# Mutations in a nanobody designed against a bacterial YbhB/YbcL family Raf kinase inhibitor-like protein

Target sequence: MEEASVPSIELASPAFAGGEPIPPRYAKGNENLSPPLEWGMPPARTESFALVCDDPDAPGGTWVHWVIYNIPPDVRSLPEGMPRDAELGDGTRQGKNSWGHLGYDGPSPPSGTHRYYFKLYAVDGMLDLEPGATKKELLEMVEGHLLGRGELMGTYRK

Starting nanobody, numbered sequentially along the chain: QVQLQESGGGLVQTGGSLRLSCKASGRTSNIAWMAWSRQAPGKQREFVASIKWPGDKTYYSGSVKGRFTVSRDNAKETVYLQMNDLKPEDSAVYYCAATVLIRRGRLYYREYYWGRGTQVTVSS

Backbone model:
Amino acid sequence: MEEASVPSIELASPAFAGGEPIPPRYAKGNENLSPPLEWGMPPARTESFALVCDDPDAPGGTWVHWVIYNIPPDVRSLPEGMPRDAELGDGTRQGKNSWGHLGYDGPSPPSGTHRYYFKLYAVDGMLDLEPGATKKELLEMVEGHLLGRGELMGTYRK
Amino acid sequence: QVQLQESGGGLVQTGGSLRLSCKASGRTSNIAWMAWSRQAPGKQREFVASIKWPGDKTYYSGSVKGRFTVSRDNAKETVYLQMNDLKPEDSAVYYCAATVLIRRGRLYYREYYWGRGTQVTVSS
């Protein structure tokens, strides 16, 4: 998938600044909580958000840490420590990360400092996608429906 | 089009119980789930509980989990919220909502239908 030319949405965390270390609280070897996230005004026709966290620096290729989708369009933030349920009460769904787990699993680089990208997608509808979808399945469904995107990168070193 | 009518609100003392009802009418066959939300004066509306088809899966906010129970009857046109161990912070207008999913190609749109709300007041 080539880069889409869509508006940028600010994506930030109250827990770390872009490009800075992710606090150990959010790492897999520690409390393993999802970090809090906030984002700005989406494009007008936004009907849902999706978000993926992945690590392109993993030895075997990109490693997916979080897949979450069908977040309602009036939501502007996710709290720290999101539940791991496949489906939430507002219609939000979660997919499988590269460990095969639902929800978020934090950084666990085998060596060195890795970059962890939180990527937000504003979509023009709710995805007809069962809980437990992979990043690949999610992005295939988003293709042709993307209205905006946001990105926040944090680092982590064991 | 879906119409929702809440009932069962009122005044109750701390520790008491109330049971809210929400009757749905109109084009109810396309309802994907029903939910309760609440709004206290000067505050944002917040999610309370929801129940989804099939299997009657239920979801609760952390502030009400263990105290409130959402359910529906066999007719699938009425949803209930049983509220036990009520606290002053539960005082709010409680709204029933229905979400209808409308298919457009490979995606869905959400349409929300809201009731007028019912007042719950918990005295200390």
């Amino acid at each position: 998938m080539e880069e889409a030319s869509v508006p940028s949405i600010e994506l930030a965390s109250p827990a770390f600044a872009g490009g800075e270390p992710i606090p150990p609280r959010y790492a897999k070897g520690n409390e393993n909580l999802s970090p809090p996230l906030e984002w700005g005004m989406p494009p007008a026709r936004t009907e849902s958000f999706a978000l993926v966290c992945d690590d392109p620096d993993a030895p075997g290729g990109t490693w997916v840490h979080w897949v979450i989708y069908n977040i309602p369009p009036d939501v502007r933030s996710l709290p720290e420590g999101m539940p791991r349920d496949a489906e939430l009460g507002d219609g939000t769904r979660q997919g499988k990360n590269s460990w095969g787990h639902l929800g978020y699993d934090g950084p666990s680089p085998p060596s060195g400092t890795h970059r962890y990208y939180f990527k937000l997608y504003a979509v023009d509808g709710m995805l007809d996608l069962e809980p437990g979808a992979t990043k690949k399945e999610l992005l295939e469904m988003v293709e042709g429906h993307l209205l905006g995107r946001g990105e926040l990168m944090g680092t982590y070193r064991k | 089009q879906v119409q929702l009518q809440e009932s069962g609100g009122g005044l109750v003392q701390t520790g008491g119980s109330l049971r809210l009802s929400c009757k749905a009418s109109g084009r109810t066959s396309n309802i994907a789930w029903m939910a309760w939300s609440r709004q206290a004066p000067g505050k944002q509306r917040e999610f309370v509980a929801s129940i989804k088809w099939p299997g009657d899966k239920t979801y609760y906010s952390g502030s009400v989990k263990g105290r409130f129970t959402v359910s529906r009857d066999n007719a699938k046109e009425t949803v209930y919220l049983q509220m036990n161990d009520l606290k002053p912070e539960d005082s709010a207008v409680y709204y029933c909502a229905a979400t209808v999913l409308i298919r457009r190609g490979r995606l869905y749109y959400r349409e929300y239908y809201w009731g007028r709300g019912t007042q719950v007041t918990v005295s200390s």

All structures and outcomes are computed rather than measured, with each effect judged by comparing predicted interfaces.

Step 1. The binder receives tyrosine in place of Arg106, which grazes target Asp128, Glu140 and Met141, and lysine in place of Tyr112, which grazes target Pro72. Effect on target binding: probable large impairment. The variant cannot be placed reliably. Such light contacts hardly explain this, though the arginine's charge may suit its acidic surroundings. The starting sequence remains the working design.

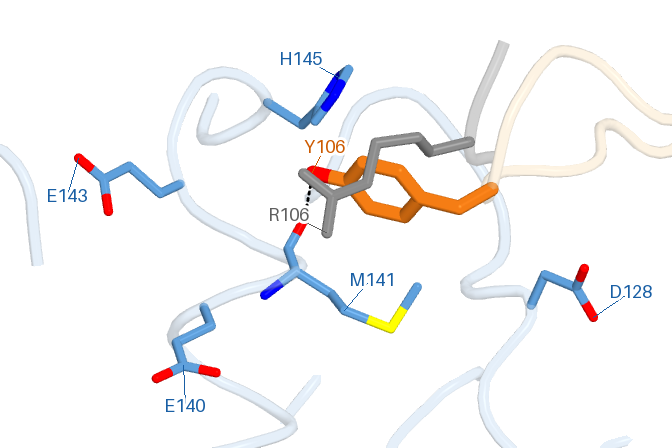
Tyrosine (orange) in place of binder Arg106 (gray), with target Asp128, Glu140, Met141 and Glu143 in blue. Throughout, dashed lines are the polar contacts of just the one model drawn; a bond that most other predictions lack is treated as absent in the text.

Step 2. The binder takes leucine in place of Lys52, which forms a salt bridge with target Glu87, and serine in place of Lys57, which has no stable contact. All told, the variant is predicted to bind more weakly and is set aside. Leu52 rests against Glu87 but cannot pair with its charge, a plausible cost here. Binder Arg110 also loses its hydrogen bond to the target Asp90 backbone.

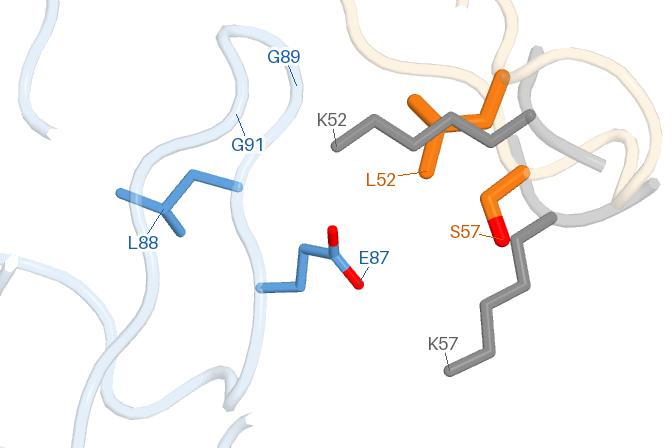
Leucine and serine in place of binder Lys52 and Lys57, with target Glu87, Leu88 and Gly89.

Step 3. The binder mutations are tyrosine in place of Ala32, isoleucine in place of Trp33 and leucine in place of Lys52. Ala32 has no lasting contact, Trp33 lies against target Gly91, and Lys52 pairs with target Glu87. Predicted binding improves, and all three enter the working design. Tyr32 hydrogen-bonds to Glu87 and meets target Gly91 and Met126, Ile33 touches target Asp90, and Leu52 rests on Glu87. The tyrosine may replace lysine as the glutamate's polar partner, making leucine acceptable.

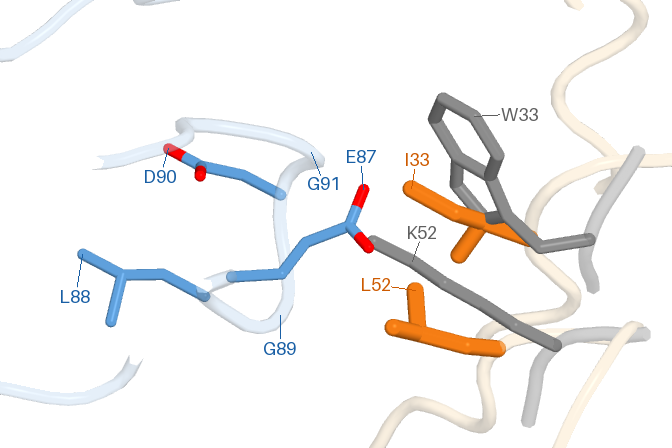
Leucine and isoleucine in place of binder Lys52 and Trp33, with target Glu87 through Gly91.

Step 4. The binder has lysine in place of Tyr59 and tyrosine in place of Arg110. Tyr59 hydrogen-bonds to the target backbone at Glu87 and covers Leu88 and Gly89; Arg110 bonds to it at Glu47 and Asn70 and leans on Met126. The modelled interaction suffers greatly, and neither mutation is kept. No dependable complex emerges, possibly because separate attachment points are disturbed together.

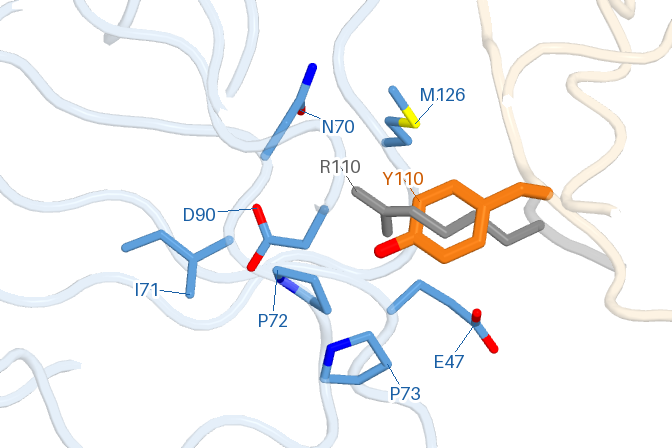
Tyrosine in place of binder Arg110, overlaid on the earlier design's pose, with target Glu47, Asn70 and Met126.

Step 5. Serine goes in place of binder Lys57, which now brushes target Asp85 and Glu87, and isoleucine in place of Thr99, which has no regular partner. Effect on target binding: probable improvement, and both are retained. Ser57 hydrogen-bonds to the Glu87 backbone and touches target Leu88, while Ile99 remains unengaged. Binder Ser50 and Thr58 gain bonds to the target backbone at Asp90 and Gly89, respectively. The smaller serine may let the binder's CDR2 loop settle closer.

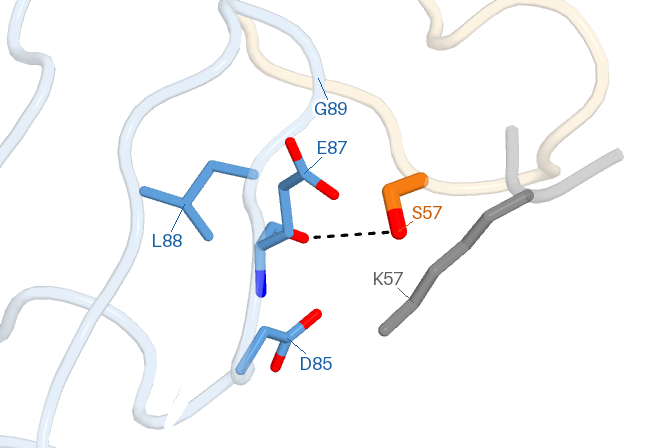
Serine in place of binder Lys57, with target Asp85, Glu87, Leu88 and Gly89.

Step 6. The binder carries isoleucine in place of both Leu52, which contacts target Glu87 and Gly89, and Arg110, which bonds to target Glu47 and Asn70 and touches Pro72 and Met126. All told, the variant is expected to bind far more weakly and is dropped. Its placement is uncertain. Isoleucine's side chain cannot supply arginine's hydrogen bonds, which probably contributes.

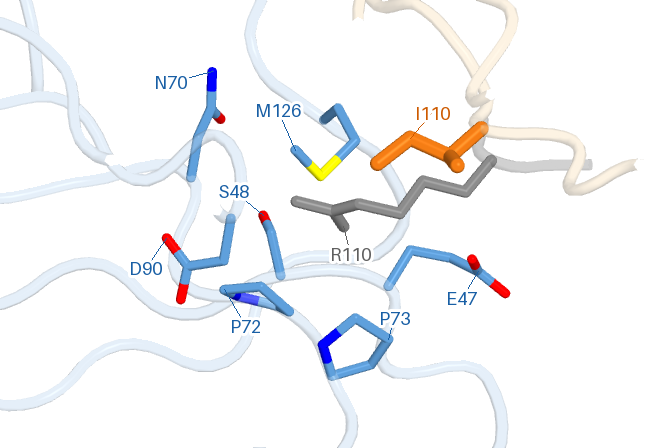
Isoleucine in place of binder Arg110, with target Glu47, Asn70, Pro72 and Met126.

Step 7. Lysine returns in place of binder Leu52, which sits against target Glu87 and Gly89, alongside threonine in place of Val100, which lacks stable contacts. Computed binding suffers heavily, so the working design stands. Lys52 restores the Glu87 salt bridge but lies near the like charge of target Arg93, and binder Arg106 loses a bond to the target Glu140 backbone. Thr100 engages nothing. With the neighbouring binder residues now changed, repulsion may outweigh the salt bridge.

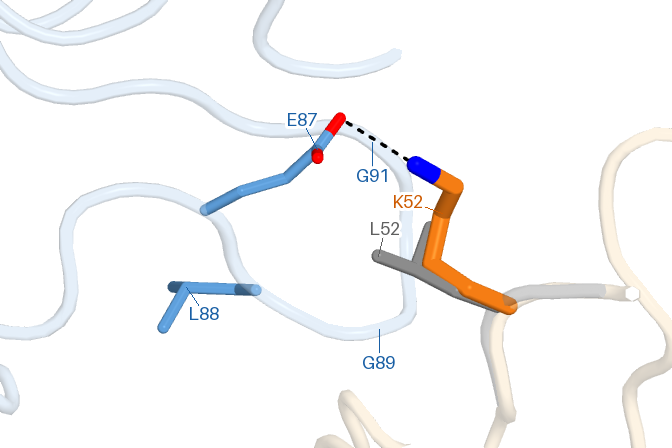
Lysine in place of binder Leu52, with target Glu87, Leu88, Gly89 and Gly91.

Step 8. The binder takes asparagine in place of Ser57, methionine in place of Thr58 and glycine in place of Arg110. All the old residues hydrogen-bond to target backbone: Ser57 at Glu87, Thr58 at Gly89, and Arg110 at Glu47 and Asn70. The predicted interaction suffers severely, and the variant is discarded. Asn57 keeps its bond, but Met58 only skims Gly89 and Gly110 only skims Glu47. The missing bonds are the likely cause.

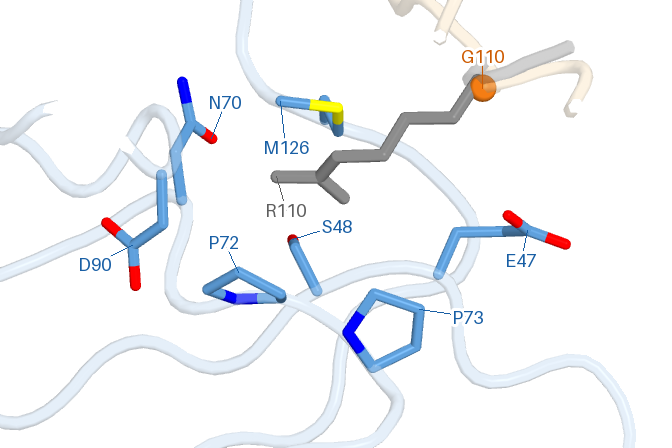
Glycine in place of binder Arg110, with target Glu47, Asn70, Pro72 and Met126.

Step 9. Valine stands in place of binder Ile102, which has no persistent contact, and arginine in place of Tyr109, which touches target Glu47, Asp124 and Gly125 and bonds to the Asp124 backbone. Effect on target binding: probable improvement, and both join the working design. Val102 stays unengaged and Arg109 scarcely reaches Glu47, so their contacts do not explain the gain. Added positive charge near acidic residues may help, as may a new bond from binder Arg106 to the target Glu143 backbone.

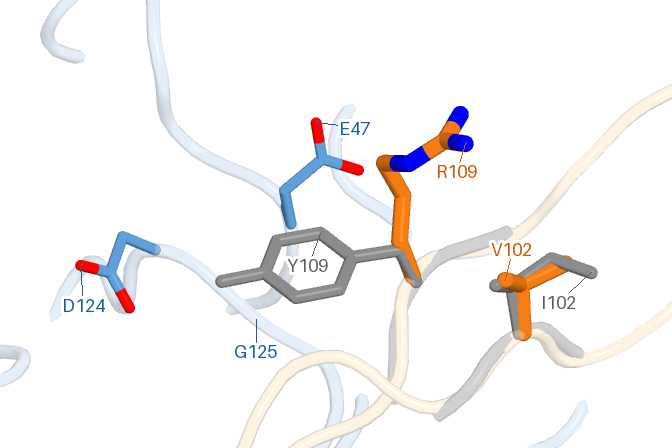
Arginine and valine in place of binder Tyr109 and Ile102, with target Glu47, Asp124 and Gly125.

Step 10. The binder receives threonine in place of Val100 and glutamine in place of Glu111, neither of which consistently meets the target. All told, the variant is predicted to bind about as before and is not adopted. The new residues are equally uninvolved, which suggests that Lys52 rather than Thr100 drives the loss in step 7.

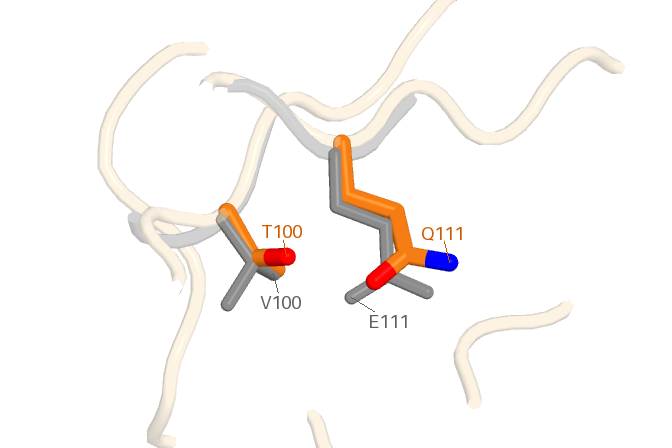
Threonine and glutamine in place of binder Val100 and Glu111, with no target residue near enough to draw.

Step 11. The binder mutations are arginine in place of Leu52, tyrosine in place of Arg109 and leucine in place of Arg110. Leu52 contacts target Glu87 and Gly89, Arg109 brushes target Glu47, and Arg110 holds target Glu47, Asn70 and Met126. Modelled binding suffers sharply, and none is kept. Without a reliable complex the cause is uncertain, but losing the Arg110 bonds and putting positive charge near target Arg93 are both candidates.

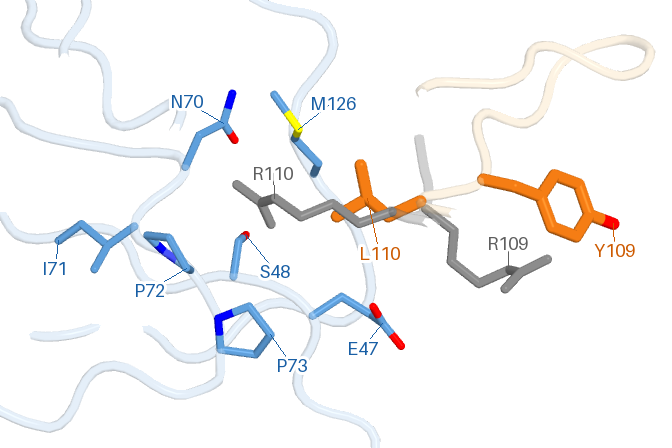
Leucine and tyrosine in place of binder Arg110 and Arg109, overlaid on the earlier design's pose, with target Glu47, Asn70 and Met126.

Step 12. The binder has valine in place of Ile51, phenylalanine in place of Leu107 and isoleucine in place of Tyr108. Ile51 grazes target Gly89, and Leu107 nestles against target Gly125, Leu127 and His145. Tyr108 pairs backbones with target Met126 and touches Asp128. The computed interaction suffers greatly, leaving the working design unchanged. Val51 and Ile108 preserve the old contacts, but Phe107 trades Gly125 and Leu127 for target Asp124, and binder Arg106 loses its bond to target Glu143. The rigid ring may fit leucine's niche poorly.

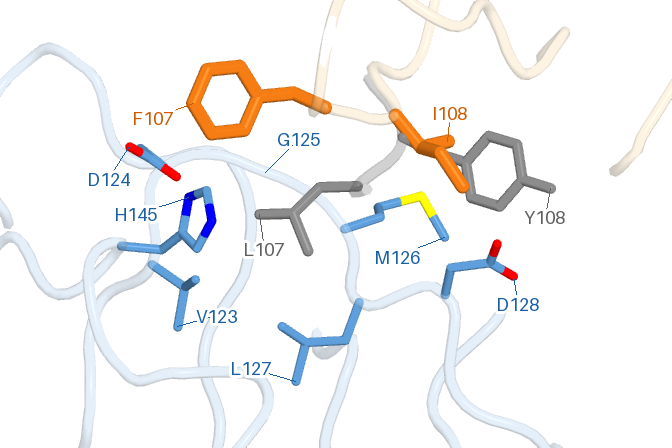
Phenylalanine and isoleucine in place of binder Leu107 and Tyr108, with target Val123 through Asp128 and His145.

Step 13. Lysine goes in place of binder Ser50, which hydrogen-bonds to the target backbone at Gly89 and Asp90, and leucine in place of Arg110, which does so at Glu47 and Asn70. Effect on target binding: probable large impairment, and both are dropped. No trustworthy arrangement is found. Lysine is probably too long to reproduce serine's bonds, and leucine has no side-chain donor.

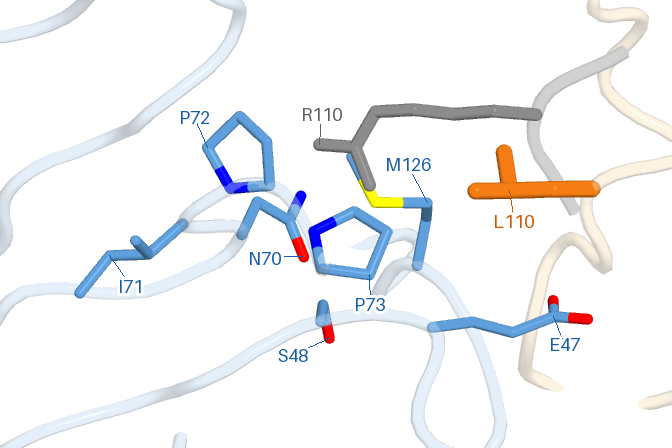
Leucine in place of binder Arg110, with target Glu47, Asn70, Pro72 and Met126.

Step 14. The binder takes proline in place of Thr58, isoleucine in place of the unengaged Val102 and lysine in place of Arg106. Thr58 pairs backbones with target Gly89, and Arg106 bonds to the target backbone at Glu140, Met141 and Glu143. All told, the variant is expected to bind more weakly and is set aside. Pro58 and Lys106 make only glancing contacts, Ile102 has no steady partner, and binder Ser57 releases target Glu87 and Leu88. Proline lacks a backbone amide hydrogen and lysine lacks arginine's spread of donors, so either could be responsible.

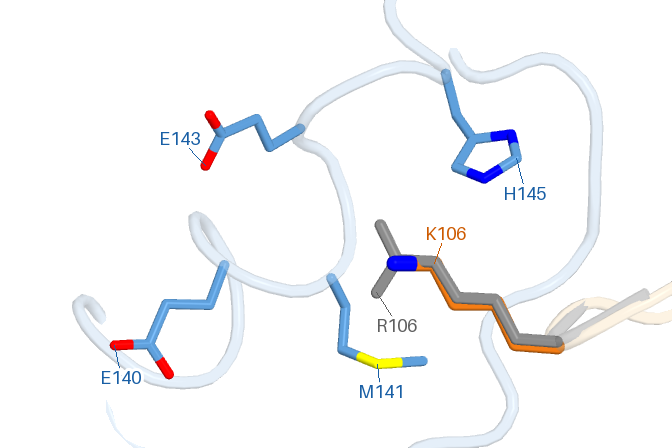
Lysine in place of binder Arg106, with target Glu140, Met141, Glu143 and His145.

Step 15. The binder carries tyrosine in place of both Leu52 and Arg110, and arginine in place of Tyr108. Leu52 meets target Glu87 and Gly89, Tyr108 meets target Met126 and Asp128, and Arg110 meets target Glu47, Asn70 and Met126. Predicted binding suffers severely, and the working design stands. The variant has no well-defined position on the target. As with other replacements of Arg110, the loss of its hydrogen bonds may contribute.

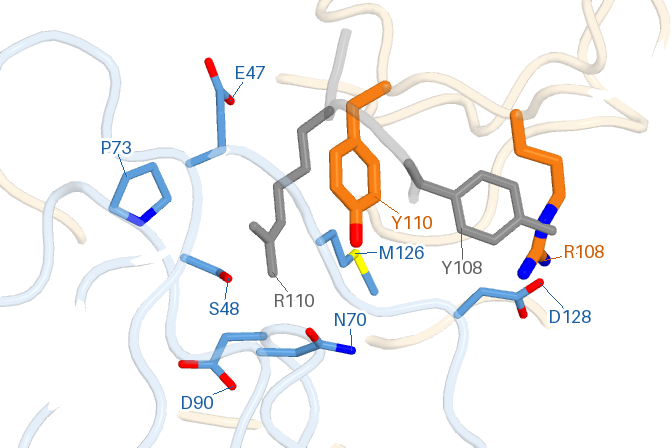
Tyrosine and arginine in place of binder Arg110 and Tyr108, overlaid on the earlier design's pose, with target Glu47, Asn70, Met126 and Asp128.

Step 16. The binder receives histidine in place of Ile51, tyrosine in place of Leu52 and asparagine in place of Tyr108. Ile51 skims target Gly89, Leu52 rests on target Glu87 and Gly89, and Tyr108 lies along target Met126 and Asp128. The modelled interaction suffers heavily, and none is retained. His51 stays marginal and Tyr52 hydrogen-bonds to target Glu87 and Arg93, but binder Thr58 loses its Gly89 bond. Asn108 keeps the Met126 backbone bond and gives up Asp128. The new bonds apparently fail to offset these losses.

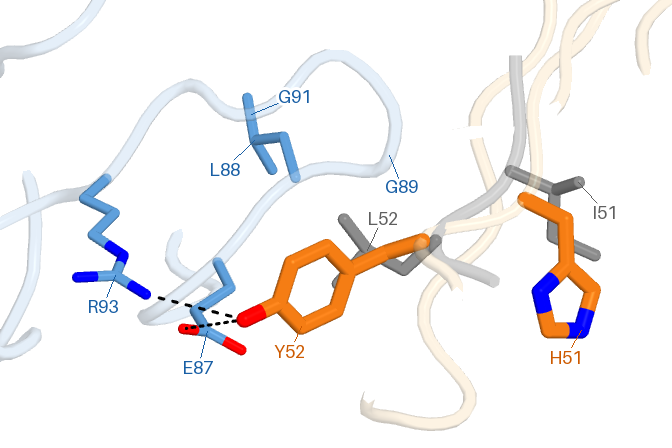
Tyrosine and histidine in place of binder Leu52 and Ile51, with target Glu87, Gly89 and Arg93.

Step 17. The binder mutations are arginine in place of Ser50, valine in place of Tyr59 and glycine in place of Leu107. Ser50 bonds to target Gly89 and Asp90, Tyr59 covers target Leu88 through Asp90, and Leu107 contacts target Gly125, Leu127 and His145. Effect on target binding: probable large impairment, and the variant is discarded. The complex is too uncertain to inspect, but arginine may crowd the target loop while valine and glycine remove packing surface.

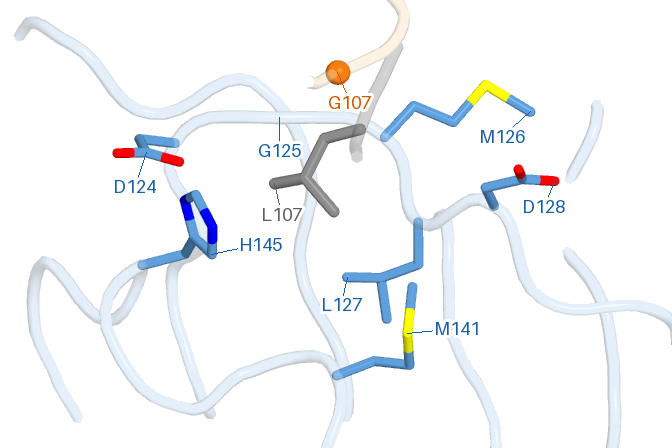
Glycine in place of binder Leu107, overlaid on the earlier design's pose, with target Gly125, Leu127 and His145.

Step 18. Leucine stands in place of binder Ile51, which grazes target Gly89, and tyrosine in place of Leu52, which contacts target Glu87 and Gly89. All told, the variant is predicted to bind far more weakly and is not kept. Leu51 still grazes Gly89, while Tyr52 retains leucine's contacts and adds a backbone bond with Gly89. These contacts do not explain the loss.

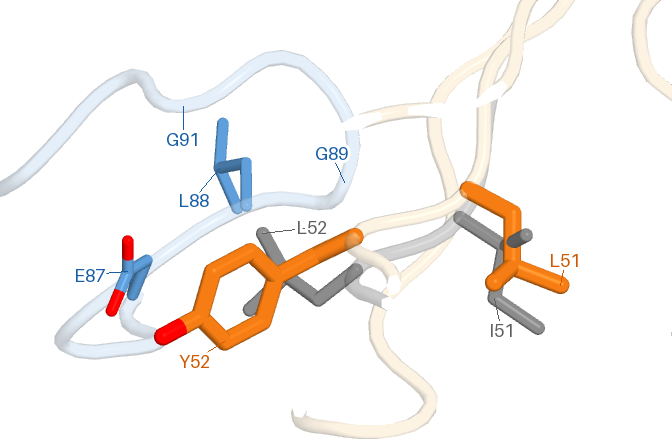
Tyrosine and leucine in place of binder Leu52 and Ile51, with target Glu87, Leu88, Gly89 and Gly91.

The best design is the working design from step 9, with a predicted interface far better than that of the start. It carries the new residues Tyr32, Ile33, Leu52, Ser57, Ile99, Val102 and Arg109.

Final nanobody: QVQLQESGGGLVQTGGSLRLSCKASGRTSNIYIMAWSRQAPGKQREFVASILWPGDSTYYSGSVKGRFTVSRDNAKETVYLQMNDLKPEDSAVYYCAAIVLVRRGRLYRREYYWGRGTQVTVSS

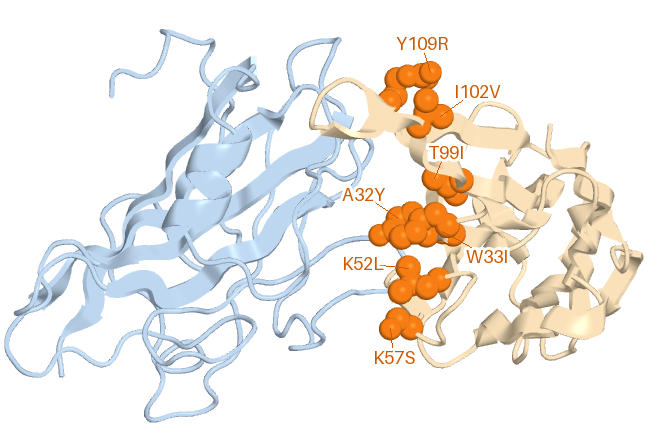
The final complex, with the target pale blue, the binder pale orange and side chains that differ from the start as orange spheres.

The predictions favor a binder that hydrogen-bonds to this target's backbone and packs around those bonds. Against the target loop from Glu87 to Gly91, they favor small polar side chains at binder positions 50 and 57, a backbone free to pair at 58, tyrosines at 32 and 59, and aliphatic residues at 33 and 52. The preference for Leu52 appears only alongside Tyr32 and Ile33.

In the binder's CDR3 loop, they favor Arg110 for the target backbone at Glu47 and Asn70, and Arg106 for that at Glu140, Met141 and Glu143. Along target Gly125 to Asp128, binder Leu101 and Leu107 supply nonpolar packing, Tyr108 a backbone bond and Arg103 a salt bridge.

The predictions argue most consistently against replacing binder Arg110. They also disfavor variants with long basic residues at 50, proline at 58, tyrosine or lysine at 106, phenylalanine or glycine at 107 and, in the improved designs, basic residues or tyrosine at 52. Because every step combines mutations, each preference for a single position remains an inference.